# An antibody Fv against a Nocardioides histidine phosphatase family protein

A histidine on a strand of the target, a histidine phosphatase family protein from Nocardioides, distinguished the site studied here. A loop led from this strand back to an acidic helix. All structures and outcomes below came from a model and remain untested predictions.

Target sequence: MGQVVVVRHGQASFGAEDYDVLSGTGEEQARVVGRALAHLEPDLVVHGSLRRQRHTAELAADAAGWSAPLHEDRRWDELDQFAQFATIEAVPDESDAVAFQRWYEAAMGRWSGGEHDDDYTESYAAFHDRAAAALADVAGAGTVVVASSGGPISALVTQLLAGGPATYARLLPTTVNTGVTRIVSGRSGLTLVAYNEHQHLPAEMITYR

Starting Fv: VH: EVQLVESGGGLVQPGKSLKLSCEASGFTFSSYDMHWVRQAPGRGLESVAYIRFSGKVTKYADAVKGRFTVSRDNAKNLLFLQMNILKSEDTAMYYCARLDSVIDYWGQGTMVTVSS VL: DIQMTQSPSSLPASLGDRVTINCQASQDILPYLNWYQQKPGKAPKLLIYYTSNLADGVPSRFSGSGSGRDSSFTISSLESEDIGSYYCQQSLKFLFTFGPGTKLEIK

This is the structural model for those sequences.
């Protein structure tokens, strides 16, 4: 019996030169979740190639005192879906929430529909497949902690719940920075046992970016 | 670019102490875990010590536990290996190595000879 | 500790030969298996990380593969600059451990 505990990276900085850097709040979130998960003593710690993911894993492991080395697996990387969608159809005025929501729903439908996969750097199917493969490779490796992002987490949860693109789109905006998603591996396969737990954070540290 | 320069090696008698240093440049030293790896003359590579980027977590080979201490000064970009109660078996080239999920860069090494 | 073995310990080969070096771990470690080259008098250099990924600047004639506890490293066509010692290394658990090495020599 194994478990995979997936943590969304800490809050990213909107600094001028590098968005992929944790904010001060993001660094503290990573330390807080590390202390909260210290008892896991994982056999394996994994992160994607993005700096915010790696740094979250590093700070959490340091705060937790875990002795497992950190391993990179790019299949846990975030995909900037908004940027892909914006290259296909112009973003409506952001102040018009109804128009923006309609645009986003149409863009998600086009992306996930499969008939336009060649228009995208990474199709919906390819993105979901790589997340599933990454999870499968660590399932059964004892206790595994992963630092990832809202996209891969939402893709995995969607698949574990037998959901489609609408499920994915509803999950994505809900992921909390350092929110914890727990998956257990057993004889019947993979089971989602917790999604987006964030009780380790005080209210003022709950962020979504 | 990335450079790791070891120093502090030399000839010492058994039972004595020696402190090795490694000066890092060309990267943000305080963001990387570090290793000491040694190689006895004509022999293979052997990990000696690991230290977390913060300095808070360390690991040691069984052969050196209780005798060697790894430490770091992130403000000065320095990695250290304090070697106490040296034995002839500790005779080796000592490499400073950077860890980025895997050991990706090595220094040129400093030779330690422990001879009675 | 995870013990690593390598075969052969010494490998004389001719220029242009396809050469293969084998590595075995005491437990399942894949994909966390790396390969290093050490030329005489020099520090080791990373060639392959995580079983089969070439490090930056490493020629495509080098490759790696593995299954279970067994891994292999291949040079498709030996060149004179490939002389040296080759080490496999596990990076699954601290402390990382190396194989005993394979000395590659020109006949």

Numbering is sequential along each chain. Binder residues are marked heavy or light, and all others belong to the target. Each round modified the template, the best design up to that point.

## The surface shared by the heavy and light chains

The first round combined heavy S31A with light S91Y, L92M and F96Y, and was predicted to be severely damaging. Light Ser91 had formed a backbone hydrogen bond to His71, and light Phe96 had rested against Pro69, while the other replaced residues only grazed the target. The variant could not be placed reliably. Tyrosine may have crowded His71, but no substitution was isolated.

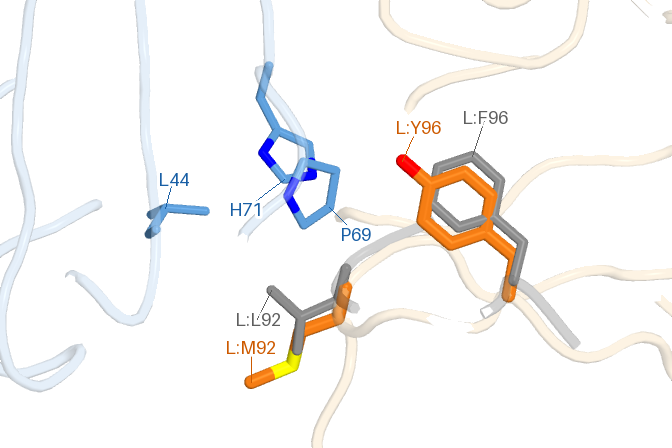
Light F96Y and L92M overlaid on the earlier pose near Leu44, Pro69 and His71, with old side chains gray, new ones orange and target residues blue. These views use one predicted model apiece and draw its polar contacts as dashes; a bond that most other predictions lack is treated as absent in the text.

Heavy S31Y, K59H and S101F with light K93M were predicted to be strongly deleterious. Heavy Lys59 had lain against Ser67, and heavy Ser101 had brushed His47 and the strand from Leu70 to Glu72. No dependable pose emerged, possibly because aromatic rings needed more room than the serines they replaced.

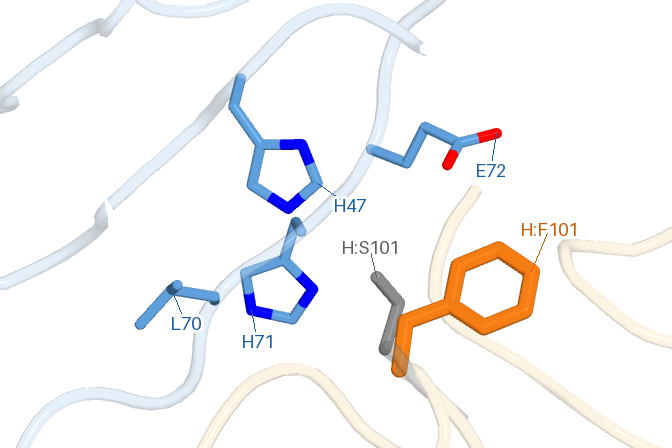
Heavy S101F beside target His47, Leu70, His71 and Glu72.

Heavy F53V and S54D, together with light Y32F and F94L, were also predicted to be very damaging. Heavy Phe53 had covered Glu58 and Asp62, light Tyr32 had met Leu44 and His71, and light Phe94 had met Ala68 and Pro69. Heavy Ser54, which had hydrogen-bonded to Asp62, became a carboxylate likely to repel it. That repulsion or the loss of aromatic surface could explain why the pose became uncertain.

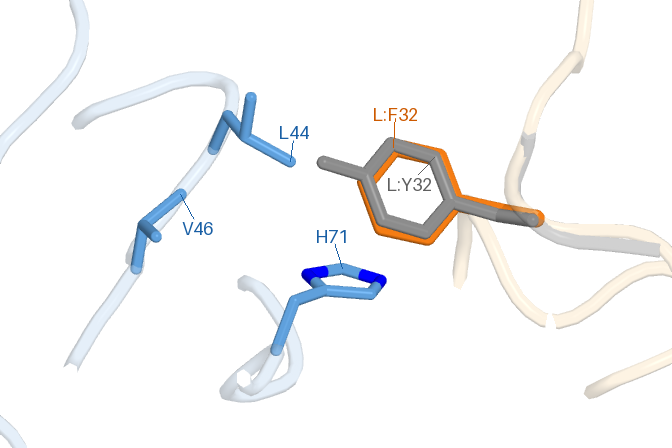
Light Y32F overlaid on the earlier pose near target Leu44, Val46 and His71.

The next round joined heavy K56N to light T51A, S52T and L95P, a set predicted to be highly deleterious. Only heavy Lys56 had made a steady contact, a salt bridge to Asp62. The model found no convincing pose, but the contacts could not distinguish loss of that bridge from indirect effects on the light loops.

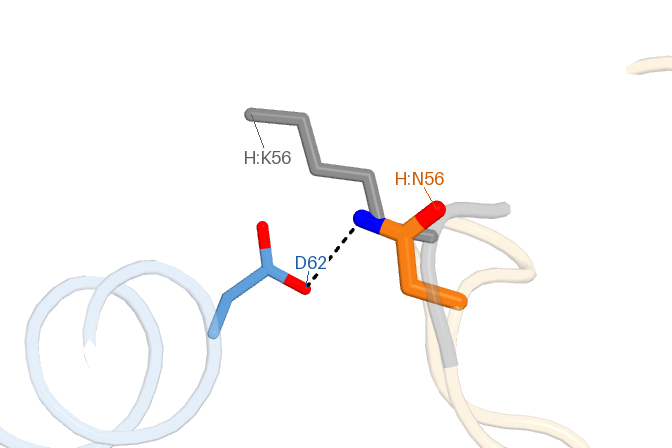
Heavy K56N beside target Asp62.

For heavy V57F with light Y50L, S91M and K93V, the predicted effect was severely damaging, again without a reliable pose. Light Tyr50 had leaned on His71 and hydrogen-bonded to the Glu72 backbone, a bond that a leucine side chain cannot make. Enlarging light Ser91 or heavy Val57, which skimmed Asp62, Gly65 and Trp66, may also have contributed.

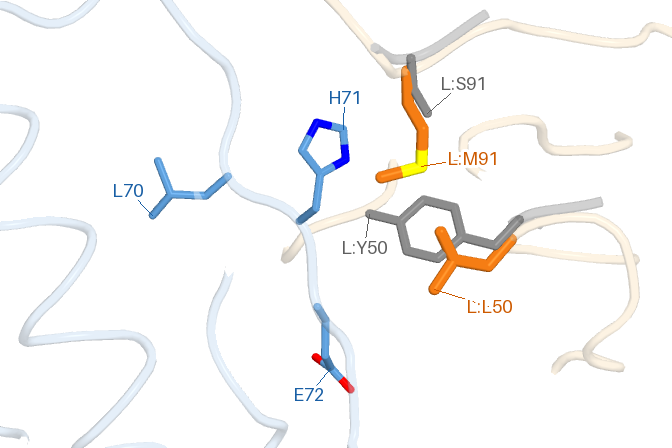
Light S91M and Y50L beside target Leu70, His71 and Glu72.

## His71, Asp62 and the loop between them

Light S91R, made alone on the unchanged starting template, was predicted to be strongly deleterious. The serine's hydrogen bond to His71 had used its backbone, which arginine shares, yet the variant could not be positioned with confidence. This suggested that a long, charged side chain did not fit there.

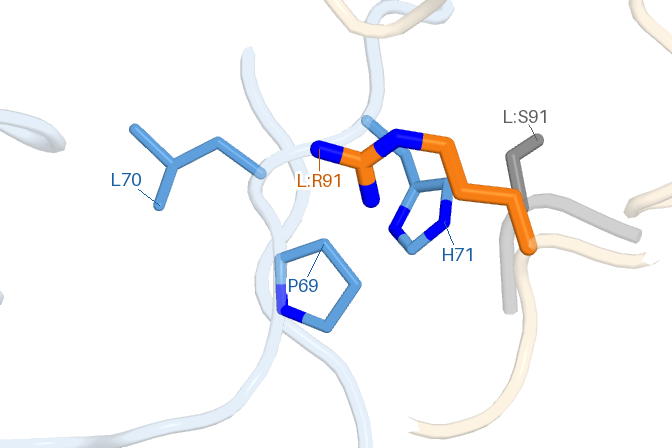
Light S91R overlaid on the earlier pose near target Pro69, Leu70 and His71.

Heavy R52H was predicted to be highly damaging. The arginine had lain against Asp62, formed a salt bridge with it and hydrogen-bonded to the Trp66 backbone. Histidine, shorter and mostly uncharged, probably could not span these partners, and no clear pose remained.

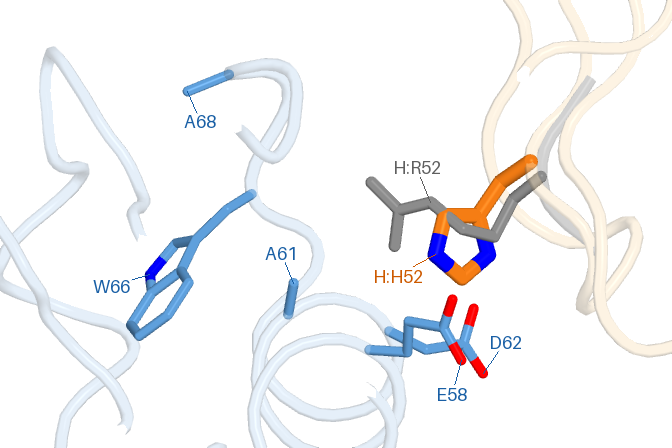
Heavy R52H overlaid on the earlier pose near target Glu58, Ala61, Asp62, Trp66 and Ala68.

At the same position, heavy R52L was predicted to be severely deleterious. Leucine offered hydrocarbon surface but neither charge nor side-chain hydrogen-bond donors, and its placement was likewise uncertain. Both replacements pointed to a need for arginine's reach and guanidinium group.

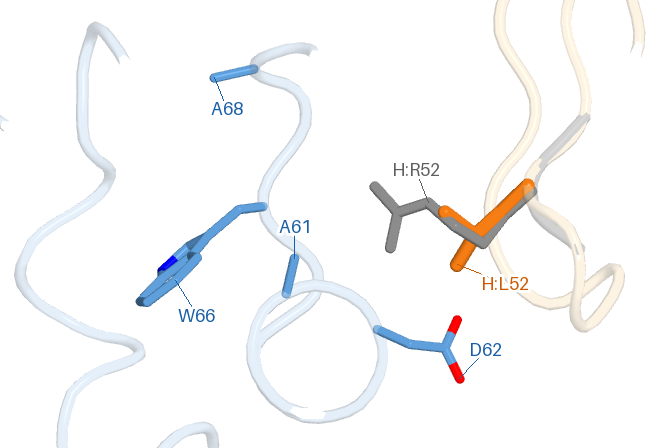
Heavy R52L overlaid on the earlier pose near target Ala61, Asp62, Trp66 and Ala68.

Light S91N was predicted to be advantageous and entered the template. Asparagine preserved the backbone hydrogen bond to His71 and also nestled against that residue, while heavy Lys59 gained a hydrogen bond to Ser67. A compact polar side chain apparently filled a space too tight for arginine, and perhaps for tyrosine and methionine.

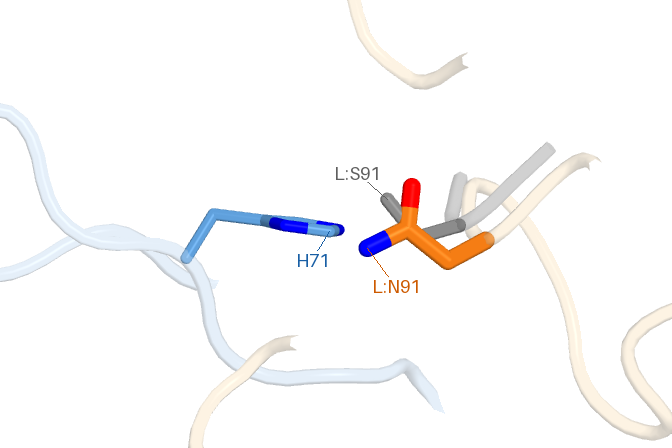
Light S91N beside target His71.

Heavy K56N, now made alone, was predicted to be neutral and was not retained. A hydrogen bond to Asp62 replaced the salt bridge, and heavy Lys59 settled against Ser67. In this template, an uncharged donor therefore seemed sufficient at heavy position 56.

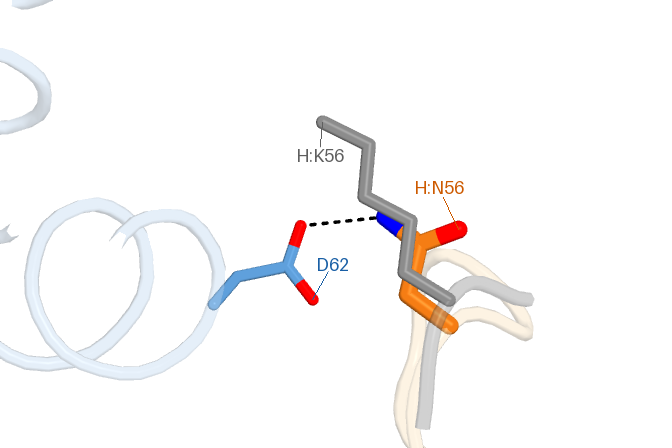
Heavy K56N beside target Asp62.

## The acidic helix and the margins of the site

Heavy F53E, K56F and S101K with light F94M were predicted to be very damaging, leaving no trustworthy pose. Glutamate replaced a ring that had faced Glu58 and Asp62, and phenylalanine removed the lysine's salt bridge to Asp62. Both plausibly mismatched the acidic helix, although lysine near His71 or the loss of the ring against Pro69 could also have mattered.

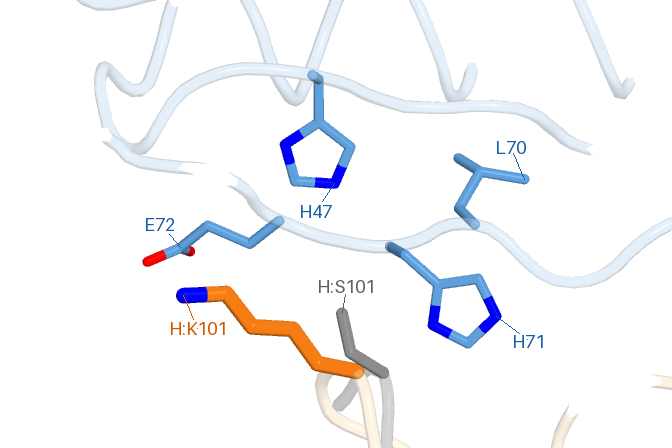
Heavy S101K overlaid on the earlier pose near target His47, Leu70, His71 and Glu72.

Heavy D100R was predicted to be beneficial and was carried forward. The aspartate had formed a salt bridge with Arg54, whereas the arginine lay against Arg54 despite their like charges. Heavy Lys56 also gained close contact with Asp62. Arginines can stack their flat guanidinium groups, but the contacts did not fully explain why this outweighed a salt bridge.

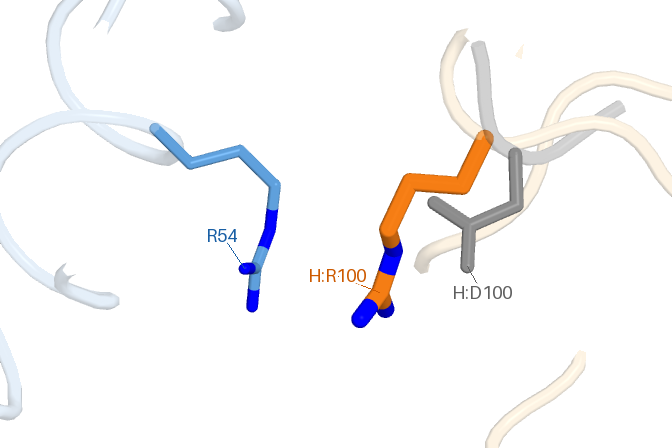
Heavy D100R beside target Arg54.

Heavy R100I was predicted to be strongly deleterious. The arginine's contact with Arg54 gave way to an unresolved pose, even though the like charge had been removed. Since aspartate and arginine had both been accommodated, this charged surface seemed to prefer a polar side chain to a branched hydrophobic one.

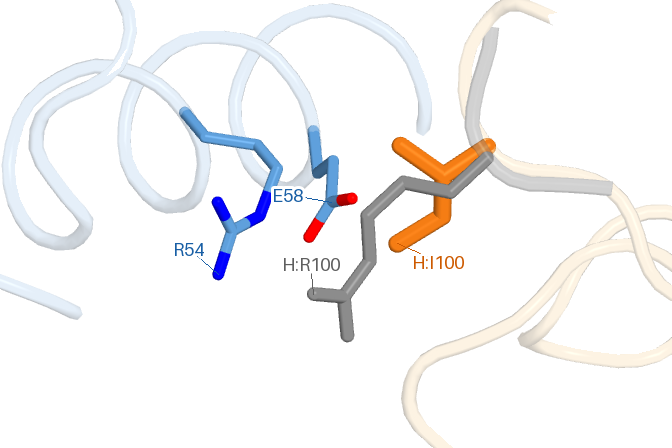
Heavy R100I overlaid on the earlier pose near target Arg54 and Glu58.

Light L30I was predicted to be tolerated, with no real gain, so the template kept leucine. Neither isomer touched the target consistently, which probably explained the lack of effect.

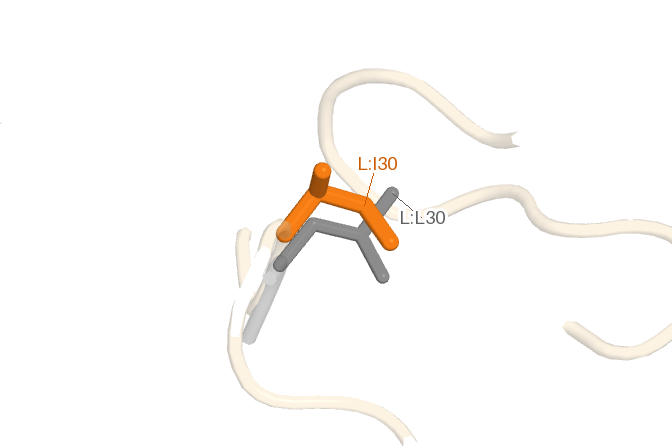
Light L30I, with no target residue near enough to be drawn.

Heavy V57I and L99D with light P31K and L95P were predicted to be advantageous, and all were adopted. Heavy Ile57 rested against Ser67 as valine had, while heavy position 99 and light position 95 had no steady contact before or after. Light Lys31, unlike proline, reached Asp137 to form a salt bridge, though it also approached the positive Arg75.

Elsewhere, heavy Arg52 gained hydrogen bonds to the Ser67 and Ala68 backbones, and the heavy Ser101 backbone bonded to His71. Light Tyr50 lost its contacts with His71 and Glu72. The gain could not be assigned to any single substitution.

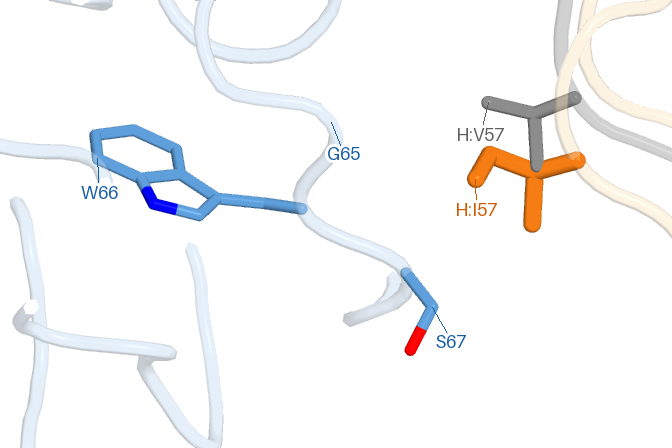
Heavy V57I beside target Gly65, Trp66 and Ser67.

## The interface as a whole

The best design carried heavy V57I, L99D and D100R and light P31K, S91N and L95P. It was predicted to be far better than the starting Fv, with a confidently modelled interface.

Final Fv: VH: EVQLVESGGGLVQPGKSLKLSCEASGFTFSSYDMHWVRQAPGRGLESVAYIRFSGKITKYADAVKGRFTVSRDNAKNLLFLQMNILKSEDTAMYYCARDRSVIDYWGQGTMVTVSS VL: DIQMTQSPSSLPASLGDRVTINCQASQDILKYLNWYQQKPGKAPKLLIYYTSNLADGVPSRFSGSGSGRDSSFTISSLESEDIGSYYCQQNLKFPFTFGPGTKLEIK

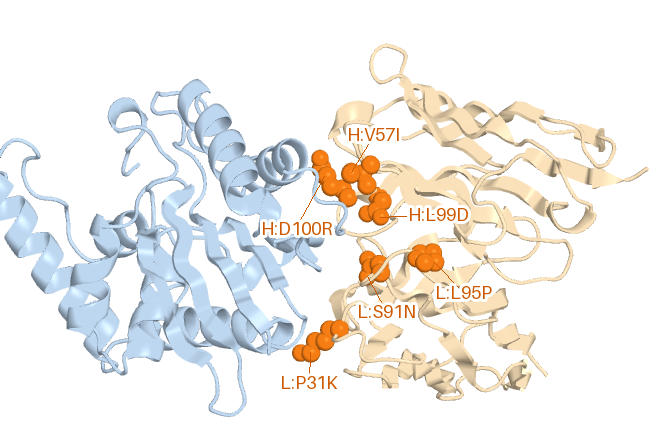
The final complex, with the target pale blue, the binder pale orange and side chains differing from the start as orange spheres.

On the helix and adjoining loop, the predictions favored hydrogen-bond donors. Arginine at heavy 52 held the backbone from Trp66 to Ala68, while serine at heavy 54 and lysine at heavy 56 engaged Asp62, with asparagine an acceptable alternative to that lysine. Around His71 they favored compact polar residues, namely asparagine at light 91 and the retained serine at heavy 101. Arginine was preferred at heavy 100 beside Arg54.

Aromatic rings at heavy 53 and light 32, 94 and 96 covered Glu58, Leu44, His71 and Pro69, and light Lys31 reached Asp137, although none of these positions was tested alone.

The predictions argued most directly against histidine or leucine at heavy 52, arginine at light 91 and isoleucine at heavy 100. Less certainly, the combined substitutions disfavored acidic residues facing Glu58 and Asp62, and large side chains crowding the His71 strand.